# Fitting a minibinder to the strands and helices of IscA

The surface this binder covers combines exposed strands, whose backbones offer hydrogen bonds, with a patch rich in leucine and phenylalanine and a rim of polar and acidic residues. It belongs to IscA, an iron-binding protein of Fe-S cluster assembly, here from Pseudonocardiaceae.

The target sequence: MLALTDAAADAITALTTQEGQQDNGGLRFSVQEDEQSGAALALTLAEQPESGDEVVKAEDGARVFLEAQAAELLSDKVLDVQPDDEGQLNFAIRDQD

The starting minibinder, 79 residues long: SLKYFKEALEKGIEFDEELLRIPGGKVIIRFYEDEKAYLELYVKGFRFSRVVDINDKKAIREAIRELRKLARKLLKELQ

In silico complex, binder last:
């Protein structure tokens, strides 16, 4: 199951609160695959999970919704937040170890 | 295929948090066998994209900054 750092959970909570979606909203990941055009990872701020999504909840109430392919591919990963050279926050997907 | 996505995941993937704050925005990271990442932002019917080598961390960070700048400009023009 995808793990969330405290920093990632805080960032997701801030995003959902800004949009007034703190009760049910979350960050949604989905994967599309096409043999000719490759694979795409799509990220949106969603008002609710889609049918069949895996829901990962942090203790602070932050939610990540994972479409089935995304849930499998990200099952051994960590979602983190890192500042760039300008101090802006980037989400980062990395190995758990 | 998912092979290219798995290879990109092993190298680590970054995407800008601020782009997700854009109402109705959608961030897409696309991978092909050419070892490039296609960083795409969809906002209000516009598509912005940059192409970077998945092995070039500095270029990835620079492309993210460029997309952030474009998004900020678009949002300012809509206000």
């Amino acid at each position: 199951m995808l793990a969330l750092t405290d920093a990632a959970a805080d960032a997701i909570t801030a995003l959902t609160t800004q949009e007034g979606q703190q009760d049910n909203g979350g960050l949604r990941f989905s994967v599309q695959e096409d043999e000719q055009s490759g694979a795409a990872l799509a990220l949106t701020l969603a008002e609710q999970p889609e049918s069949g999504d895996e829901v990962v909840k942090a203790e602070d109430g932050a939610r990540v919704f994972l479409e089935a392919q995304a849930a499998e591919l990200l099952s051994d990963k960590v979602l983190d937040v890192q500042p760039d050279d300008e101090g802006q926050l980037n989400f980062a997907i990395r190995d758990q170890d | 295929s998912l092979k290219y996505f798995k290879e990109a995941l092993e190298k680590g993937i970054e995407f800008d948090e601020e782009l997700l704050r854009i109402p109705g925005g959608k961030v897409i990271i696309r991978f092909y066998e050419d070892e490039k990442a296609y960083l795409e932002l969809y906002v209000k019917g516009f598509r912005f994209s940059r192409v970077v080598d998945i092995n070039d961390k500095k270029a990835i960070r620079e492309a993210i900054r460029e997309l952030r700048k474009l998004a900020r400009k678009l949002l300012k023009e809509l206000q």

Nothing here is assayed: every structure and every effect on binding is a model's prediction.

The binder pairs its first two strands with target strands, and three helices add contacts around them. Each design makes replacements in the best binder so far, the incumbent, and they carry forward only if the design takes its place.

## Helices 1 and 2 and the paired strands

Binder K6, in helix 1, rests against target L73. If I introduce K6H, does binding go down? Yes, it is predicted to drop. Histidine still reaches L73, and binder L9 and R65 even add contacts with target I93 and D84, so the contacts leave the loss unexplained.

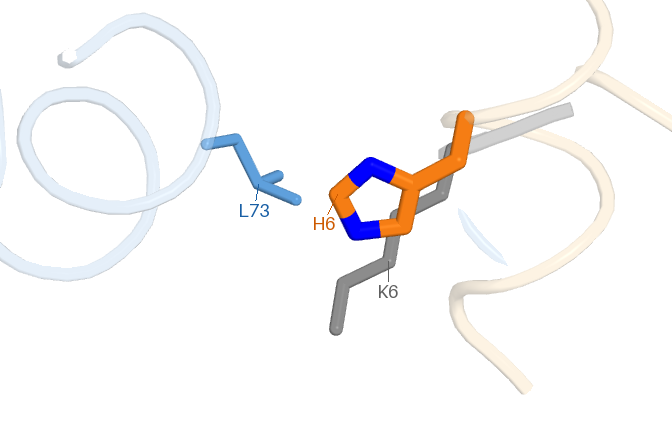
K6H beside target L73, with the old side chain gray, the new one orange and the target blue. In every panel, a dashed line is a polar contact in that particular model; only those that persist from model to model count as bonds in the text.

Binder L9 lies against target L73, L74 and K77, while L20, in helix 2, nestles among target L15, L27, L43 and F91. What is the verdict on L9E with L20M? Highly detrimental, by prediction. The model cannot place the binder reliably. A charge among leucines is a plausible cause, though this pair alone cannot apportion the blame.

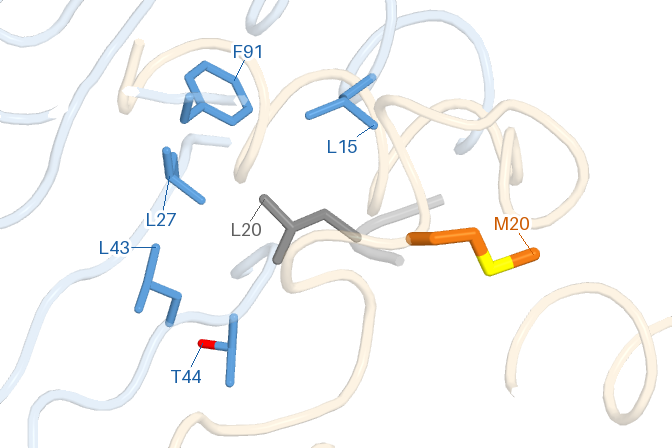
L20M, laid onto the incumbent's pose, among target L15, L27, L43 and F91.

Besides L20 in that hydrophobic cluster, the next design changes the strands, where binder E14 touches target A92, V27 pairs with the backbone of target L43, and I28 meets target A42. Should E14K, L20Q, V27L and I28E go into affinity maturation? No; they are predicted to undermine binding severely. No dependable pose emerges. Polar groups at 20 and 28 may be costly to bury, but neither is tested alone.

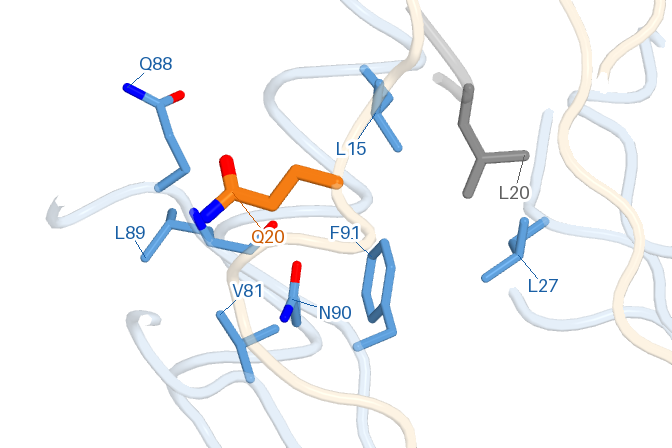
L20Q, superimposed on the incumbent's pose, near target L15, L27, L89 and F91.

Would L20M by itself, changing only the leucine amid target L15, L27, L43 and F91, be a step backward? Yes, predicted binding worsens sharply. The pose is again uncertain, so L9E is not needed for such a collapse. Methionine is hydrophobic too, which suggests that its longer, more flexible shape is the trouble.

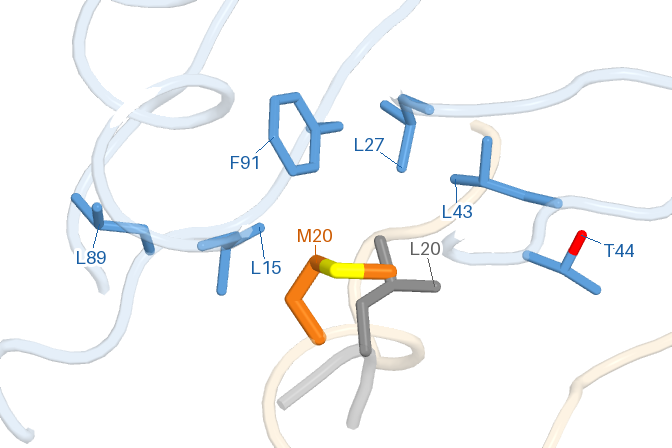
L20M with target L15, L27, L43 and F91.

Binder E17, also in helix 2, leans on target L15, L89 and F91 and shares a backbone hydrogen bond with L89. Is E17V one to keep or toss? Toss; computed binding is far worse. There is no trustworthy pose to inspect, but valine branches close to the backbone and may distort the helix or fall short of the surface that glutamate covers.

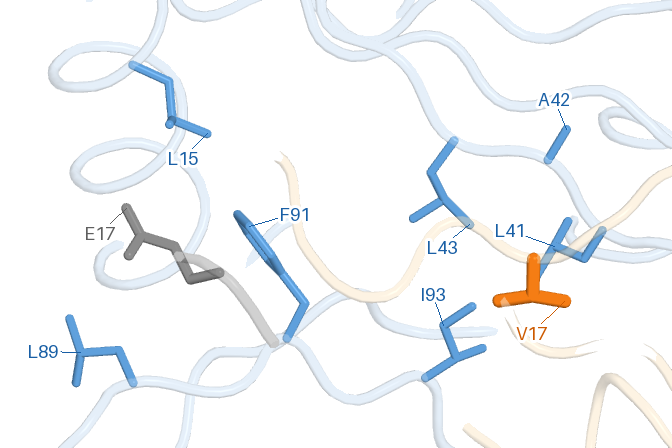
E17V, placed on the incumbent's pose, near target L15, L89 and F91.

In helix 1, binder L2 contacts target E33, and F5 sits among target V31, A39, L41 and L73. Farther along, binder E14 meets target A92 and E18 grazes target Q88. Does binding fall with L2R, F5Y, E14P and E18N? Yes, the model expects it to. R2 forms a salt bridge with target E72, P14 loosens against A92, and N18 stays peripheral. Y5 hydrogen-bonds to the target backbone at A39 and A40 but leaves V31 and L41, so the new polar contacts may not repay the lost packing.

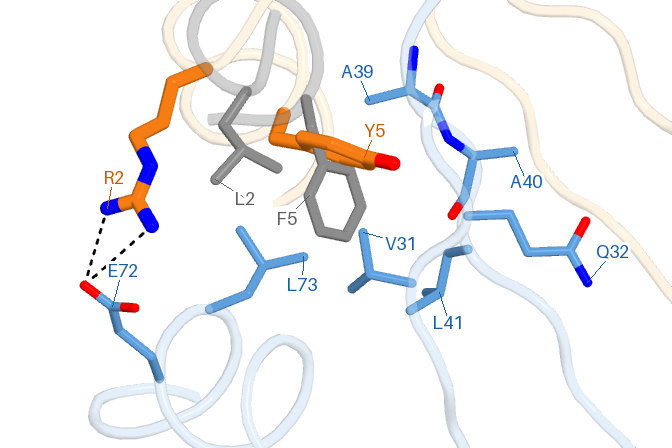
F5Y and L2R with target V31, A39, A40, L41, E72 and L73.

Binder F15 touches target L43 and pairs with the backbone of F91, while I29 pairs with target L41. In the binder's loops, S1 skims the target around E33, and P23 around E19. How do S1N, F15Y, P23A and I29V fare? The prediction is detrimental. N1 gains a backbone hydrogen bond to E33, A23 makes no lasting contact, and V29 stays paired. Y15 hydrogen-bonds to the backbone of L41, while binder L20 loses target L27. The added hydroxyl might disturb the cluster, although its effect is not isolated.

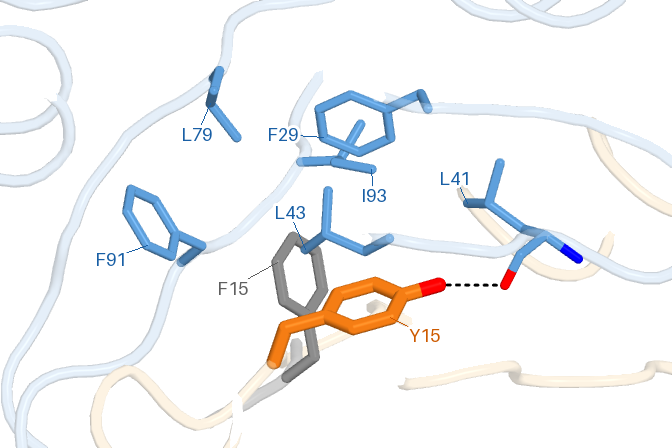
F15Y among target F29, L41, L43, F91 and I93.

## The rim at helix 2 and strand 2

Binder R21 lies along target L15 and hydrogen-bonds to Q18. Does R21K belong in a maturation round? No; it seems to weaken binding in the model. Lysine keeps L15 but loses Q18, and binder Y32 comes away from target G38. Preserving the positive charge is apparently not enough, though the lost hydrogen bond need not be the cause.

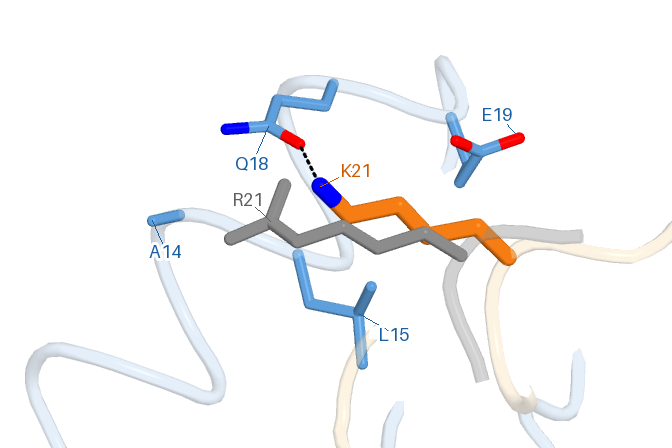
R21K beside target L15, Q18 and E19.

Binder Y32, in strand 2, rests on target G38. Would Y32M set this binder back? No, it is a large predicted step forward, and becomes the incumbent. Methionine itself holds no stable contact here. Elsewhere, binder D16, V27 and R30 gain packing against target Q88, L43 and S37 respectively, while L9 loses target L73. Removing the bulky ring may let the paired strands settle better.

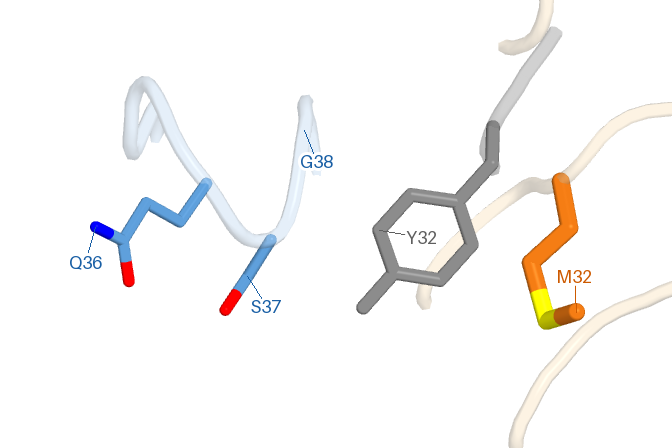
Y32M next to target Q36, S37 and G38.

With M32 in place, binder R21 still contacts target L15 and Q18. Keep or toss R21H? Toss; modelled binding worsens greatly. Histidine retains both the packing and the hydrogen bond, and binder R68 gains salt bridges with target D84 and E86. Binder V27 loses its packing against target L43, but the contacts hardly explain so large a fall.

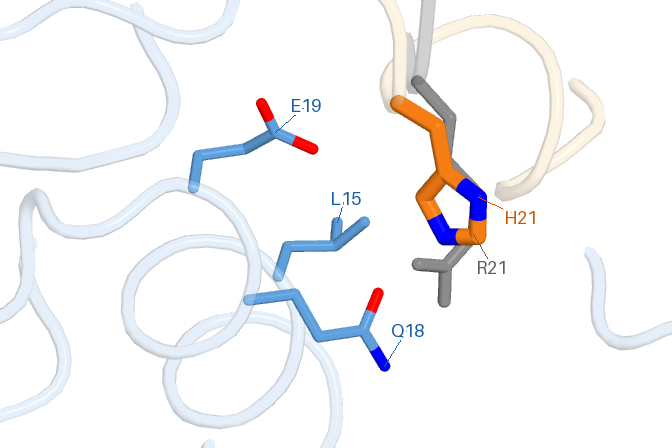
R21H facing target L15, Q18 and E19.

## Along the strands and their neighbours

Binder F15 now fits among target F29, L43, F91 and I93. D16 touches target Q88, E18 brushes it, and R30 lies over target S37 and A40. If I introduce F15K, D16H, E18T and R30N, does binding suffer? Yes, the prediction drops steeply. The binder has no reliable placement. Burying lysine's charge in a hydrophobic pocket is a likely contributor, though the other replacements may share responsibility.

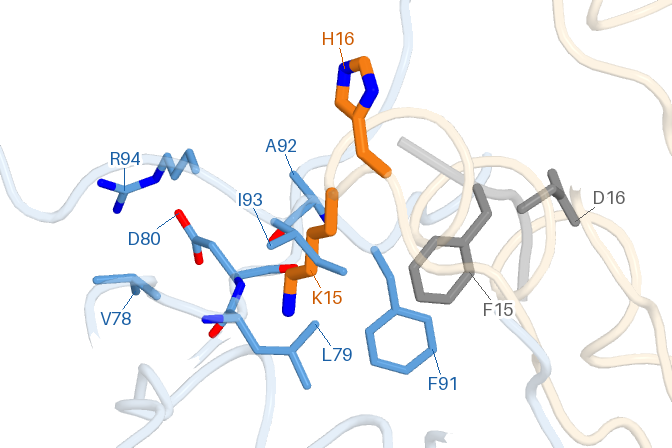
F15K and D16H, overlaid on the incumbent's pose, near target L79, F91, A92 and I93.

Binder S1 hovers by target E33, G38 and A39, while I29 pairs with target L41 and presses against L43. What is the verdict on S1E with I29V? Strongly detrimental to predicted binding. V29 keeps the backbone bond but no longer reaches L43, and binder F15 trades target F29 and F91 for L41. E1 remains at the fringe, near acidic E33. A loosened core, charge repulsion or both could be responsible.

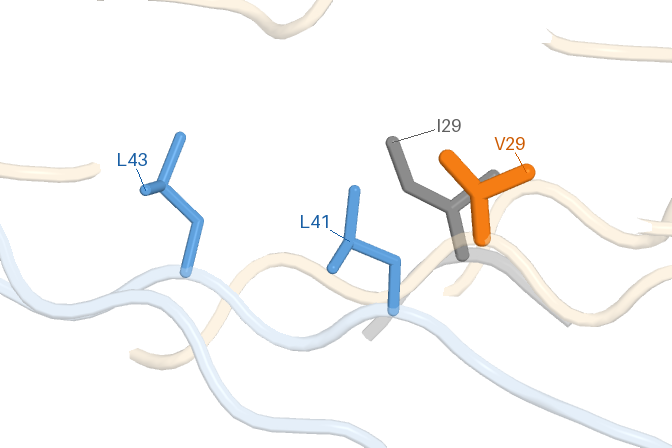
I29V alongside target L41 and L43.

Binder L20 still occupies the cluster of target L15, L27, L43 and F91, with R21 reaching target L15 and Q18. Should L20V and R21G go into maturation? They are optional; predicted binding is about the same, and the incumbent stays. Both new residues only skim the target, while binder R68 picks up target Q88. Leucine's full packing thus seems dispensable, at least beside glycine, and a shorter side chain may be easier to accommodate than a longer one.

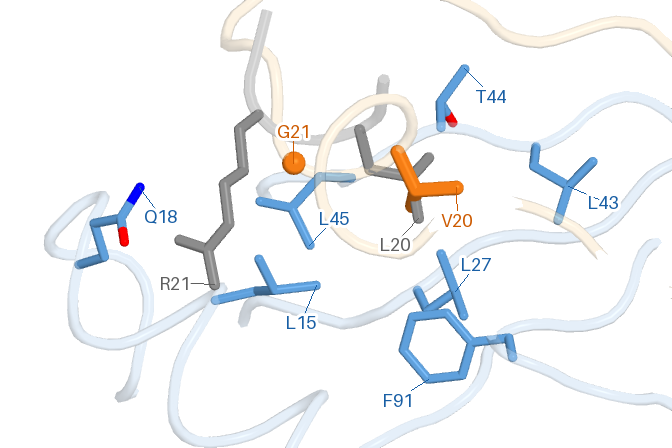
L20V and R21G with target L15, Q18, L27, L43 and L45.

Binder K26, in strand 2, lies against target T44, and R21 remains on target L15 and Q18. Would R21Y with K26I be a step backward? Yes, computed binding worsens. Tyrosine covers L15 and Q18 without the hydrogen bond, and I26 makes only glancing contact, though binder G25 gains a backbone hydrogen bond to T44. Taken with histidine, this hints that rings suit position 21 poorly.

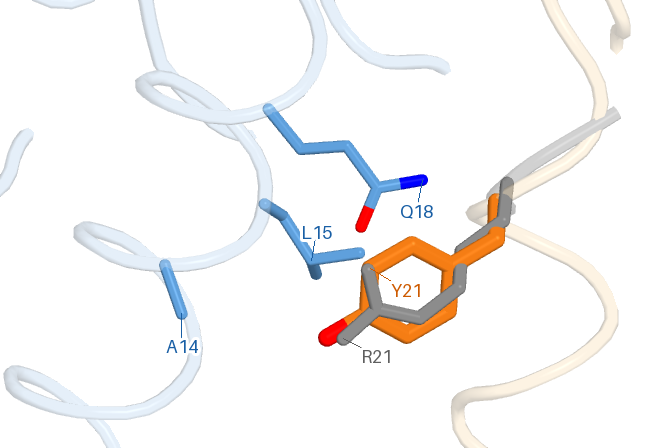
R21Y against target A14, L15 and Q18.

The next design changes the same R21 and K26, along with binder I28, which touches target A42, and L70, a helix 3 residue with no regular target contact. Keep or toss R21S, K26I, I28V and L70E? Keep; predicted binding improves, and all four join M32 in the incumbent. S21 and I26 touch only lightly, V28 retains A42, and E70 stays off the interface. Binder L20 and G25 now engage target T44, and I64 meets target N90. Since K26I also appears in the previous design, the difference lies at 21, 28 or 70; perhaps a small serine gives helix 2 room to settle.

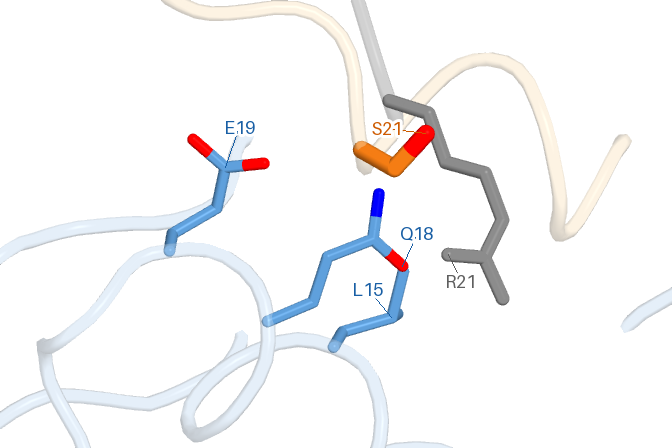
R21S near target L15, Q18 and E19.

## Helix 3 and its surroundings

In helix 3, binder R61 hydrogen-bonds to target Q82 and I64 rests on target N90. Binder F15 contacts target L41, L43 and I93, and E10 grazes target K77 and D95. Does binding go down with E10Q, F15V, R61Q and I64V? Yes, by a wide predicted margin. Q10 hydrogen-bonds to target D95, and Q61 to target D84 and D85. However, V64 loses N90, and V15, though still paired with target F91, packs only against L43. New surface bonds probably cannot compensate for an underfilled pocket.

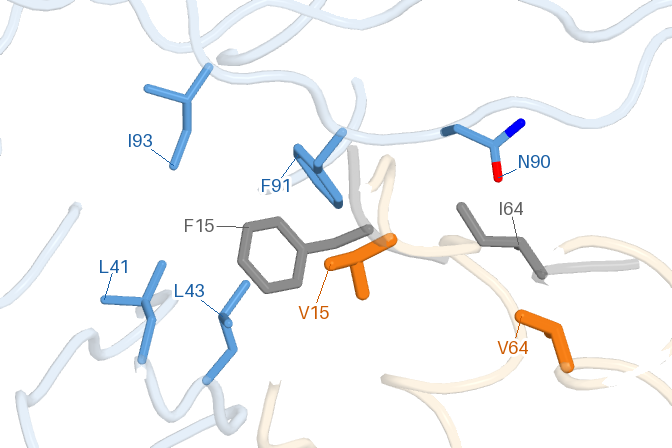
F15V and I64V with target L41, L43, N90, F91 and I93.

Binder I60 has no persistent target contact, while I64, a helical turn away, touches target N90. What is the verdict on I60V with I64F? Beneficial, the model predicts, and both are carried forward. Neither new residue holds on to the target. Binder S1, L9 and I26 gain contacts with target E33, K77 and T44 respectively, while L20 and G25 release T44 and R30 leaves target S37. The benefit may come indirectly, through repacking within the binder.

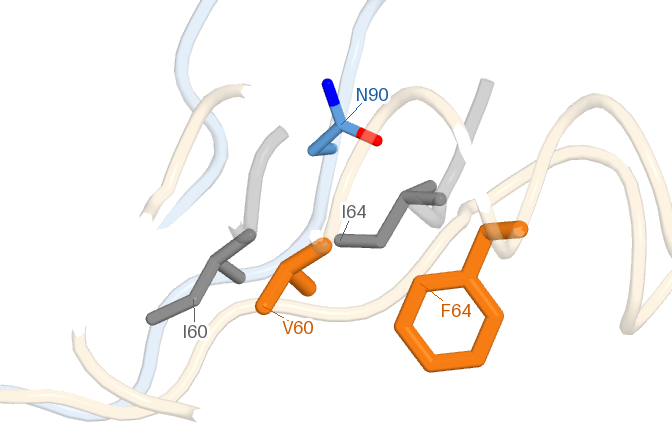
I64F and I60V with target N90.

## What IscA wants from a binder

That last design is the best overall, with far better predicted binding than the start and a confidently modelled interface. It carries R21S, K26I, I28V, Y32M, I60V, I64F and L70E.

Its sequence: SLKYFKEALEKGIEFDEELLSIPGGIVVIRFMEDEKAYLELYVKGFRFSRVVDINDKKAVREAFRELRKEARKLLKELQ

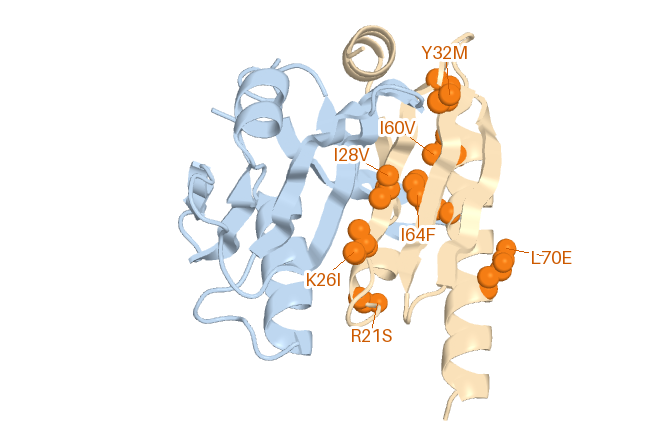
The final complex, with the target pale blue, the binder pale orange and the side chains that differ from the start as orange spheres.

The predictions favor preserving the strand pairing: binder I13 and F15 with target I93 and F91, and binder V27, I29 and F31 with target L43, L41 and A39. Around it, they favor phenylalanine at binder positions 5 and 15, leucine at 9 and isoleucine at 29, although these are only ever replaced in combination. Single replacements support glutamate over valine at 17 and leucine over methionine at 20, where valine is tolerated alongside G21. Binder R65, never replaced, supplies a positive charge for target D84 and E86.

The predicted gains come from the margins and from residues off the interface. Methionine in place of tyrosine at 32 is the clearest. Small residues at 21 are acceptable in combination, and V60 with F64 helps as a pair.

The predictions argue against rings or lysine at 21, and against adding charged or polar groups within the hydrophobic patch. Above all, they discourage trading core packing for extra hydrogen bonds, since several designs gain such bonds and are still expected to bind less well.